Q: The target is the FLJ37770-like protein from Endopterygota.

Target sequence: MNFEQRANIKFCFKLGKTFTETHNLMKQVYGDNCVARASVYEWYTRFKNGREDINDDAHTGRPKSTINENSIEVVRNFIKHEPKSSVRYMEMELNITKSTIYRILTEHLGLQKVGLVTR

Starting minibinder sequence: SERMAFFLRFNRLAARQTLDAFREKAAEDGDENAEEKLRALTRRMRSLMAELLAIFREEYGDQ

Co-folded model of the target and the binder:
């Protein structure tokens, strides 16, 4: 199994490319040396599921409600780069409950309540 | 090595396509925050490329 092609699939997934875009780019670069389409699909899906599996709460499909240094830092970095994000959007992207995000923003990051619900 | 060259070429090509698509979309939408969002995207891509390169070097060693 070709490690560099697996790493390329992970990179494409992390960049937000679809499976089809990923496979097309692989064929463009590797030609006949590209791993089979089914293998690209299996690895792409594994990385997609592996990201979700890293978060224990995502295993159950339930957003995290825990406030700790990790969740605070995740929210801090997210809002730093996307400051107009709604709490609902952040819940979907971070898999952290809206109430937990709201508490982190207000109690741990010192942000105003009114600004947290507008875009 | 040849493997390293393909790995780097692929990553650069994928990143370029992603940045070009972002620029095209931002120009089409007239997004006032496009420059800041592009900067954030570029930082995330550089960090990801560095992480994957480190993993690649661990797997195959330095050339």
């Amino acid at each position: 199994m070709n490690f560099e092609q697996r790493a390329n699939i992970k990179f494409c997934f992390k960049l937000g490319k679809t499976f089809t875009e990923t496979h097309n780019l692989m064929k463009q670069v590797y030609g006949d040396n590209c791993v089979a389409r089914a293998s690209v699909y299996e690895w792409y899906t594994r990385f997609k599921n592996g990201r979700e599996d890293i978060n224990d709460d995502a295993h159950t499909g339930r957003p995290k409600s825990t406030i700790n240094e990790n969740s605070i830092e995740v929210v801090r970095n997210f809002i730093k780069h996307e400051p107009k994000s709604s709490v609902r959007y952040m819940e979907m992207e971070l898999n952290i409950t809206k109430s937990t995000i709201y508490r982190i923003l207000t109690e741990h990051l010192g942000l105003q309540k009114v600004g947290l619900v507008t875009r | 090595s040849e493997r390293m060259a393909f790995f780097l070429r692929f990553n650069r090509l994928a990143a370029r396509q992603t940045l070009d698509a972002f620029r095209e979309k931002a120009a089409e939408d007239g997004d006032e925050n496009a420059e800041e969002k592009l900067r954030a995207l570029t930082r995330r891509m550089r960090s990801l490329m560095a992480e994957l390169l480190a993993i690649f070097r661990e797997e195959y060693g330095d050339q």

A: All structures and binding changes discussed here are computed predictions, not laboratory measurements.

Q: The first trial is M45I. What is its predicted effect on binding?

A: Improvement, and a large one. The starting binder has no reliable placement on the target, whereas Ile45, in its second helix, rests against target Leu15. A compact, branched hydrophobic side chain may fit there better than flexible methionine. This variant becomes the template, the best design so far, on which further substitutions are made.

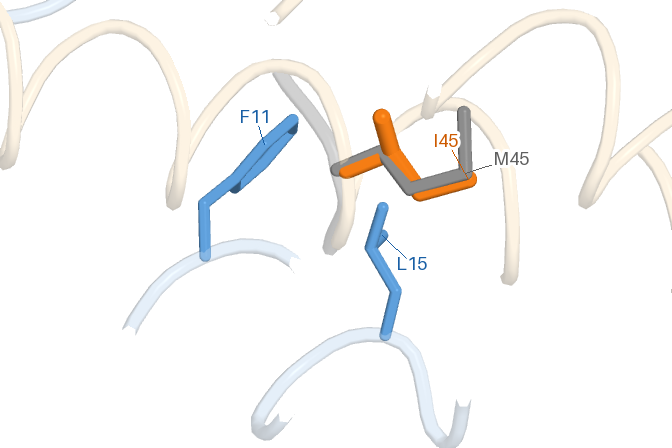
M45I near target Phe11 and Leu15, with the old binder overlaid on the new pose, the old side chain gray, the new one orange and target residues blue. Here and below, any dashes link polar atoms that lie close in one sampled model; a bond that most other predictions lack is treated as absent in the text.

Q: How would you summarise the binding consequence of R43K?

A: Predicted binding is essentially unaltered. Neither arginine nor lysine at this second-helix position keeps a consistent contact with the target. Binder Arg44 loses its hydrogen bond to the backbone of target Lys14, at no evident cost. The template stays.

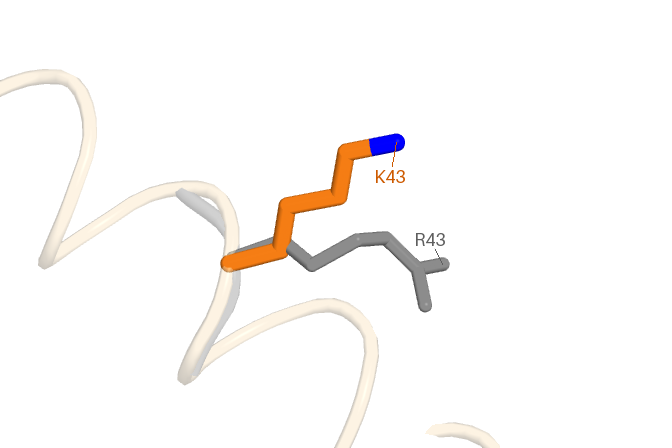
R43K, with the old binder overlaid on the new pose and no target residue near enough to draw.

Q: Does the F7S variant lose affinity?

A: Yes, it is predicted to. Phe7, in the binder's first helix, lies against target Glu4, Ala7 and Asn8, and with serine the binder can no longer be placed reliably. A small polar side chain probably cannot replace the ring's broad surface. Phe7 is kept.

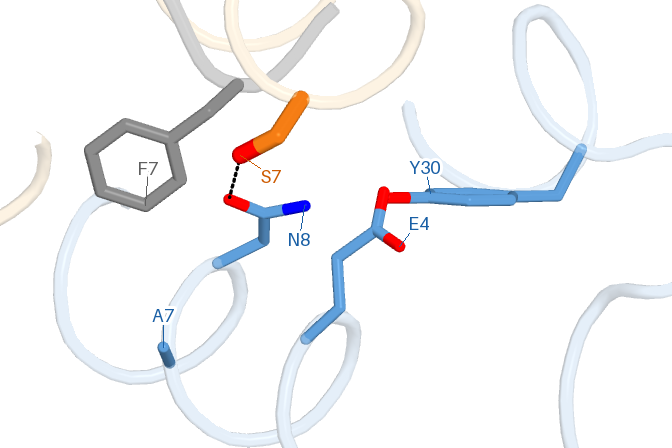
F7S with target Glu4, Ala7, Asn8 and Tyr30.

Q: Rank L13K against the template: which binds more strongly?

A: The template is predicted to, so it stays. Both side chains reach from the first helix to target Leu25 and Gln28. Binder Phe56 gains contact with target Phe3, but binder Asn11 loses its hydrogen bond to target Asn8. That loss, or a charge beside the target's hydrophobic Leu25, could explain the decline.

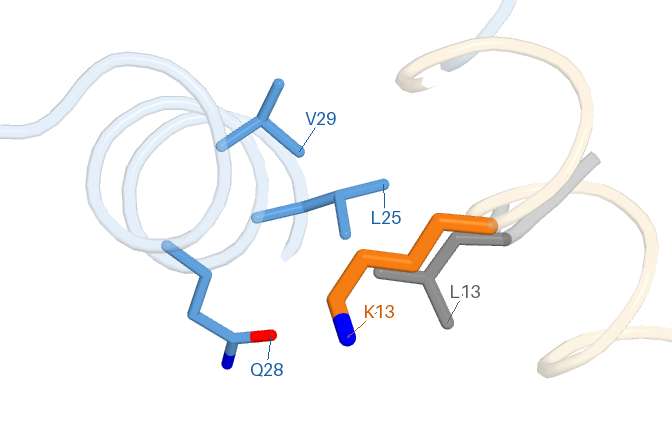
L13K with target Leu25, Gln28 and Val29.

Q: What effect is expected from S47V?

A: None. Neither serine nor valine engages the target consistently from this spot on the second helix. The modelled pose moves and binder Arg44 loses its bond to the target Lys14 backbone, yet the ranking is about the same. Ser47 stays.

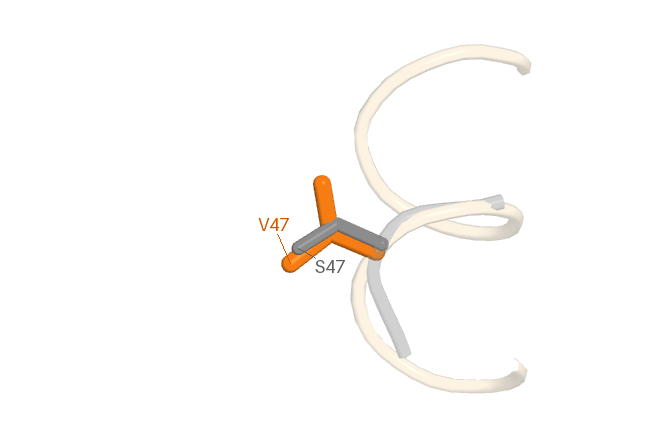
S47V, with the old binder overlaid on the new pose and no target residue within drawing range.

Q: Summarise what L52N does to binding.

A: Predicted binding is greatly enhanced. Leu52, in the binder's second helix, touches target Phe11. Asparagine keeps that contact and adds a hydrogen bond to target Asn8, while binder Phe7 loses touch with target Ala7. An amide of roughly leucine's size probably suits this spot because it can also satisfy a polar neighbour. The template now carries M45I and L52N.

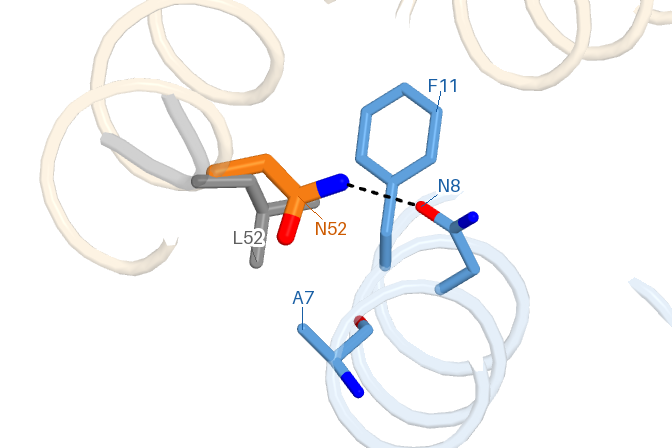
L52N with target Ala7, Asn8 and Phe11, the old binder overlaid on the new pose.

Q: Does A14D cost the binder affinity?

A: Yes, predicted affinity falls. Ala14, in the binder's first helix, touches target Phe11. Aspartate also reaches target Cys12, Leu15, Lys17 and Leu25, making a salt bridge and a backbone hydrogen bond with Lys17, which binder Gln17 now touches too. However, binder Ile45 loses target Leu15. That loss, or crowding a charge among hydrophobic residues, may outweigh the gains. Ala14 is kept.

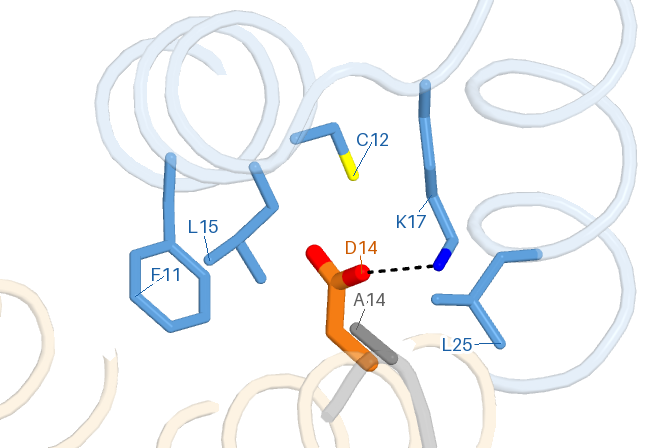
A14D with target Phe11, Cys12, Leu15, Lys17 and Leu25.

Q: Which binds more strongly, F56Y or the template?

A: The variant appears stronger in the prediction. Either ring lies against target Glu4 from the second helix. Binder Arg3 loses its salt bridge with that glutamate, binder Tyr60 stops packing against it, and binder Leu13 eases away from target Leu25. Tyrosine's hydroxyl may suit the polar surroundings, but the contacts do not explain the gain. F56Y joins the template.

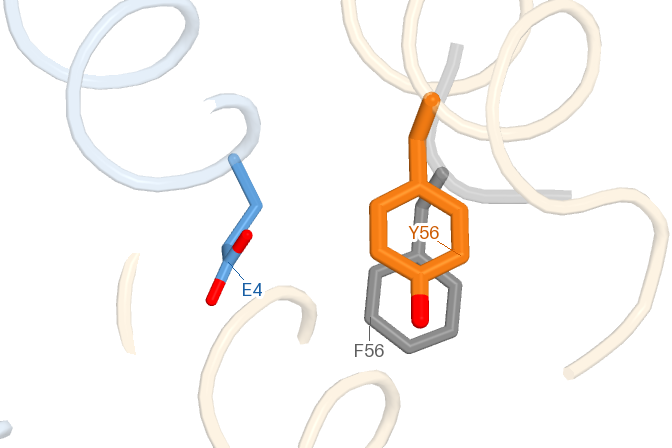
F56Y with target Glu4.

Q: Give a verdict on the predicted effect of F7H.

A: Decline. Histidine trades phenylalanine's packing against target Glu4 and Asn8 for a hydrogen bond to Asn8, and binder Phe10 loses contact with target Tyr30. Together with the serine trial, this suggests that position 7 needs a large hydrophobic surface. Phe7 stays.

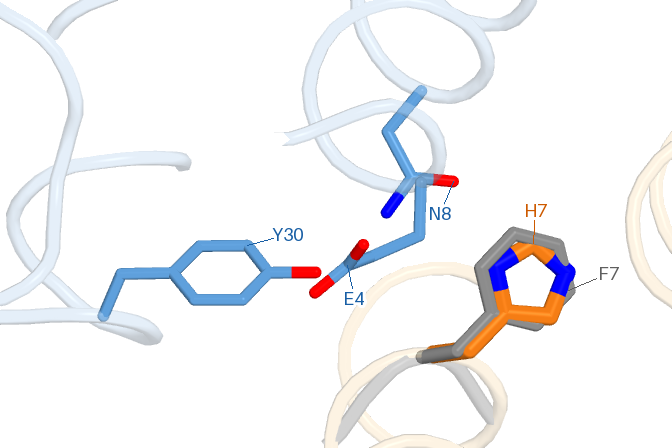
F7H with target Glu4, Asn8 and Tyr30, the old binder overlaid on the new pose.

Q: How would you sum up E59I?

A: Binding is predicted to be about the same. Glu59, late in the binder's second helix, touches target Phe3. Isoleucine instead meets target Ile54, Tyr89 and Met92, with a backbone hydrogen bond to target Ser86. Binder Ile55 and Tyr60 also leave target Phe3, while binder Arg3 and Tyr60 gain contacts with target Glu4, and binder Asn52 with target Ala7. These changes may cancel out. The template is unchanged.

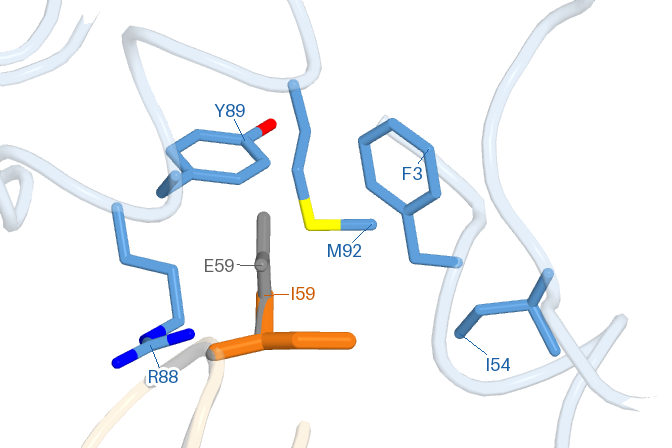
E59I with target Phe3, Ile54, Arg88, Tyr89 and Met92, the old binder overlaid on the new pose.

Q: Does the L13V variant lose affinity?

A: No, predicted affinity is preserved. In this template, binder Leu13 only grazes target Leu25, Gln28 and Val29, while valine sits against Leu25 and Val29. Given the lysine result, staying hydrophobic seems to matter more here than exact shape. Leu13 is retained.

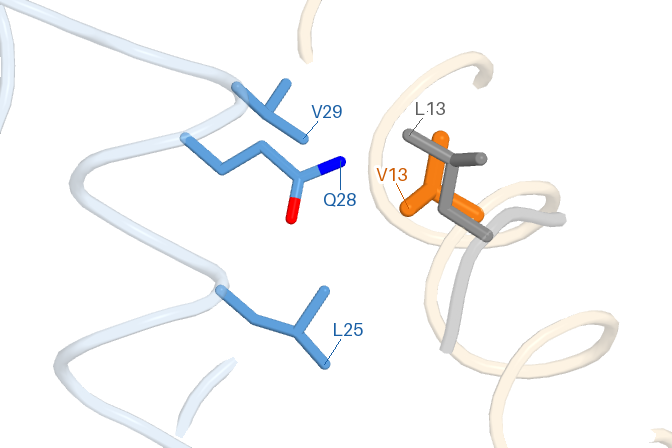
L13V with target Leu25, Gln28 and Val29.

Q: How does Y56Q rank against the template?

A: The template is predicted to bind far more strongly. Glutamine still touches target Glu4, as tyrosine does, so the contacts do not account for the drop. A rigid aromatic ring may provide support that a flexible amide cannot. Tyr56 stays.

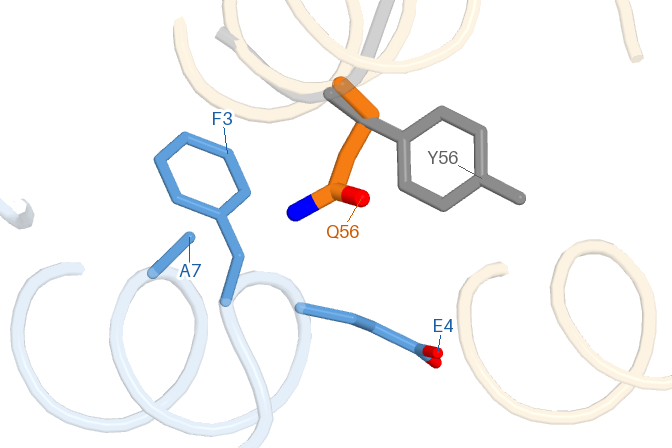
Y56Q with target Phe3, Glu4 and Ala7.

Q: What change is predicted for F6M?

A: None. Methionine takes over phenylalanine's contacts from the first helix to target Val29 and Tyr30, and binder Tyr60 gains packing against target Glu4. This patch seems to accept a sizeable hydrophobic side chain with or without a ring. The template keeps Phe6.

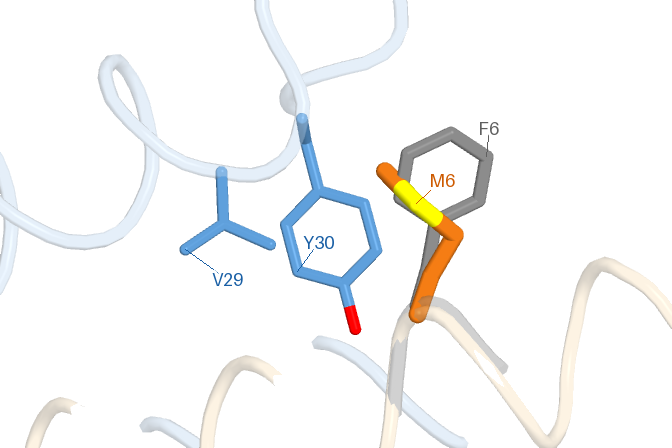
F6M with target Val29 and Tyr30.

Q: Summarise the binding consequence of E51L.

A: Computed binding is little changed. Glu51, in the binder's second helix, forms a salt bridge with target Lys14, whereas leucine touches target Leu94. Binder Arg43, Ala54 and Tyr60 gain packing against target His81, Val74 and Glu4 respectively, and binder Arg44 loses its bond to the target Lys14 backbone. New packing may offset the lost polar bonds. Glu51 stays.

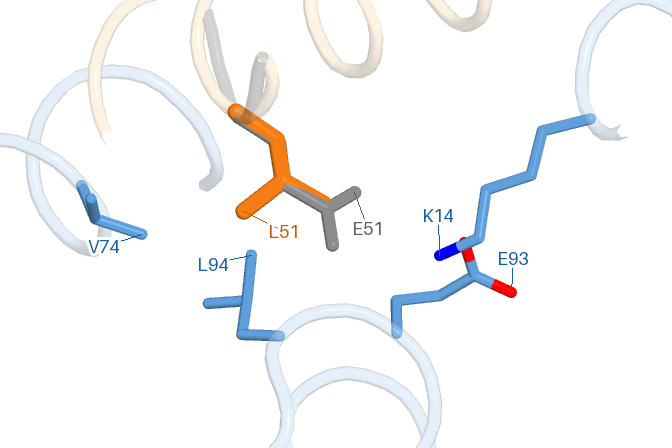
E51L with target Lys14, Val74, Glu93 and Leu94, the old binder overlaid on the new pose.

Q: Is affinity lost with Y60I?

A: Yes, the predicted loss is large. Tyr60, near the end of the binder's second helix, rests on target Phe3 and hydrogen bonds to target Glu4. Isoleucine keeps only the Phe3 contact, and binder Arg3 swaps packing for a salt bridge with target Glu4. The missing hydroxyl, the missing ring or both are probably responsible. Tyr60 is kept.

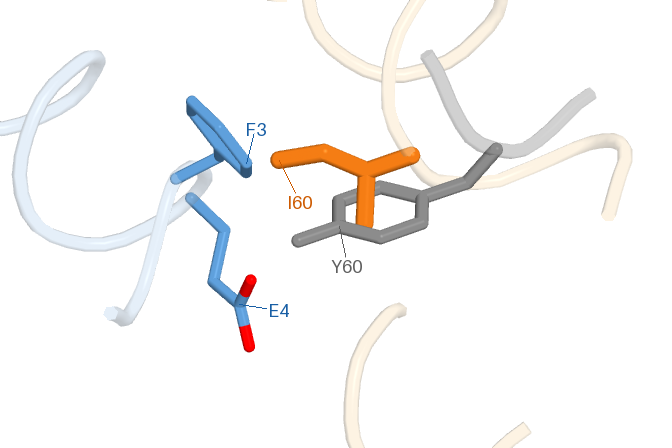
Y60I with target Phe3 and Glu4.

Q: Which binds more strongly, E59Y or the template?

A: Neither; they look equivalent in the prediction. Tyrosine touches target Phe3 as glutamate does, and binder Tyr60 gains packing against target Glu4. With isoleucine also tolerated, position 59 seems undemanding. The template stands.

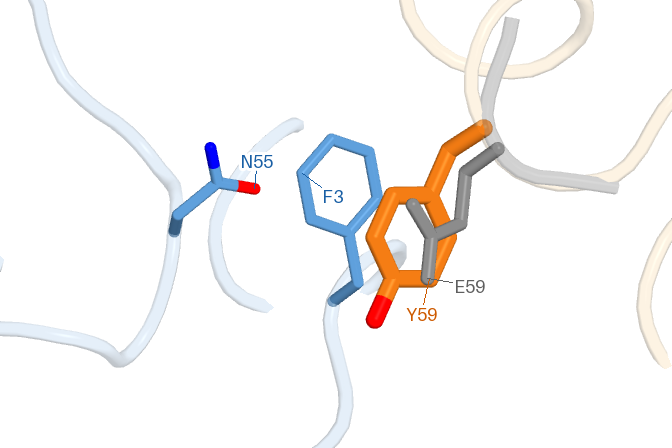
E59Y with target Phe3 and Asn55.

Q: Which design is best overall?

A: The one carrying M45I, L52N and F56Y. It has a confidently modelled interface and is predicted to bind far better than the start.

Its sequence is: SERMAFFLRFNRLAARQTLDAFREKAAEDGDENAEEKLRALTRRIRSLMAENLAIYREEYGDQ

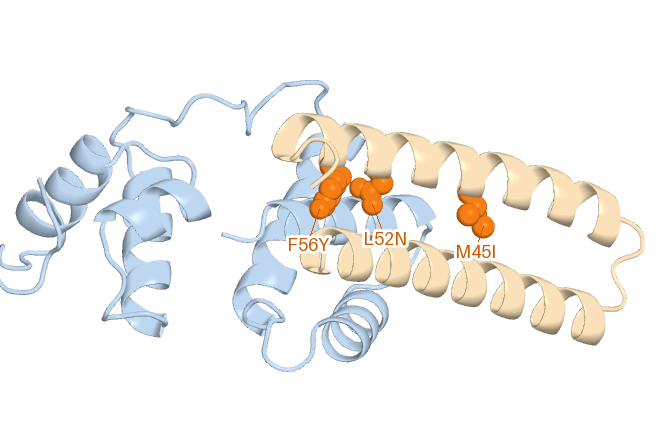
The whole final complex, with the target pale blue, the binder pale orange and side chains that differ from the start as orange spheres.

Q: What does this target want from a binder?

A: The predictions favor two helices that cover its hydrophobic patches and supply partners for nearby polar groups. On the first, binder Phe10 spans target Asn8, Cys12, Leu25, Met26, Val29 and Tyr30, binder Asn11 bonds to target Asn8, and binder Gln17 and Thr18 bond to target Lys17, though no substitution tests these positions. Phenylalanine is favored at binder position 7, alanine over aspartate at 14, and hydrophobic side chains suit 6 and 13.

On the second helix, binder Leu48 and Met49, also untested, cover target Phe11. The predictions favor isoleucine at 45 against target Leu15, asparagine at 52 bonding to target Asn8, and tyrosines at 56 and 60 beside target Glu4. Binder positions 43, 47, 51 and 59 tolerate the substitutions tried.

The choices predicted to weaken binding are smaller polar residues at 7, lysine at 13, aspartate at 14 despite its extra contacts, and giving up the tyrosines at 56 or 60.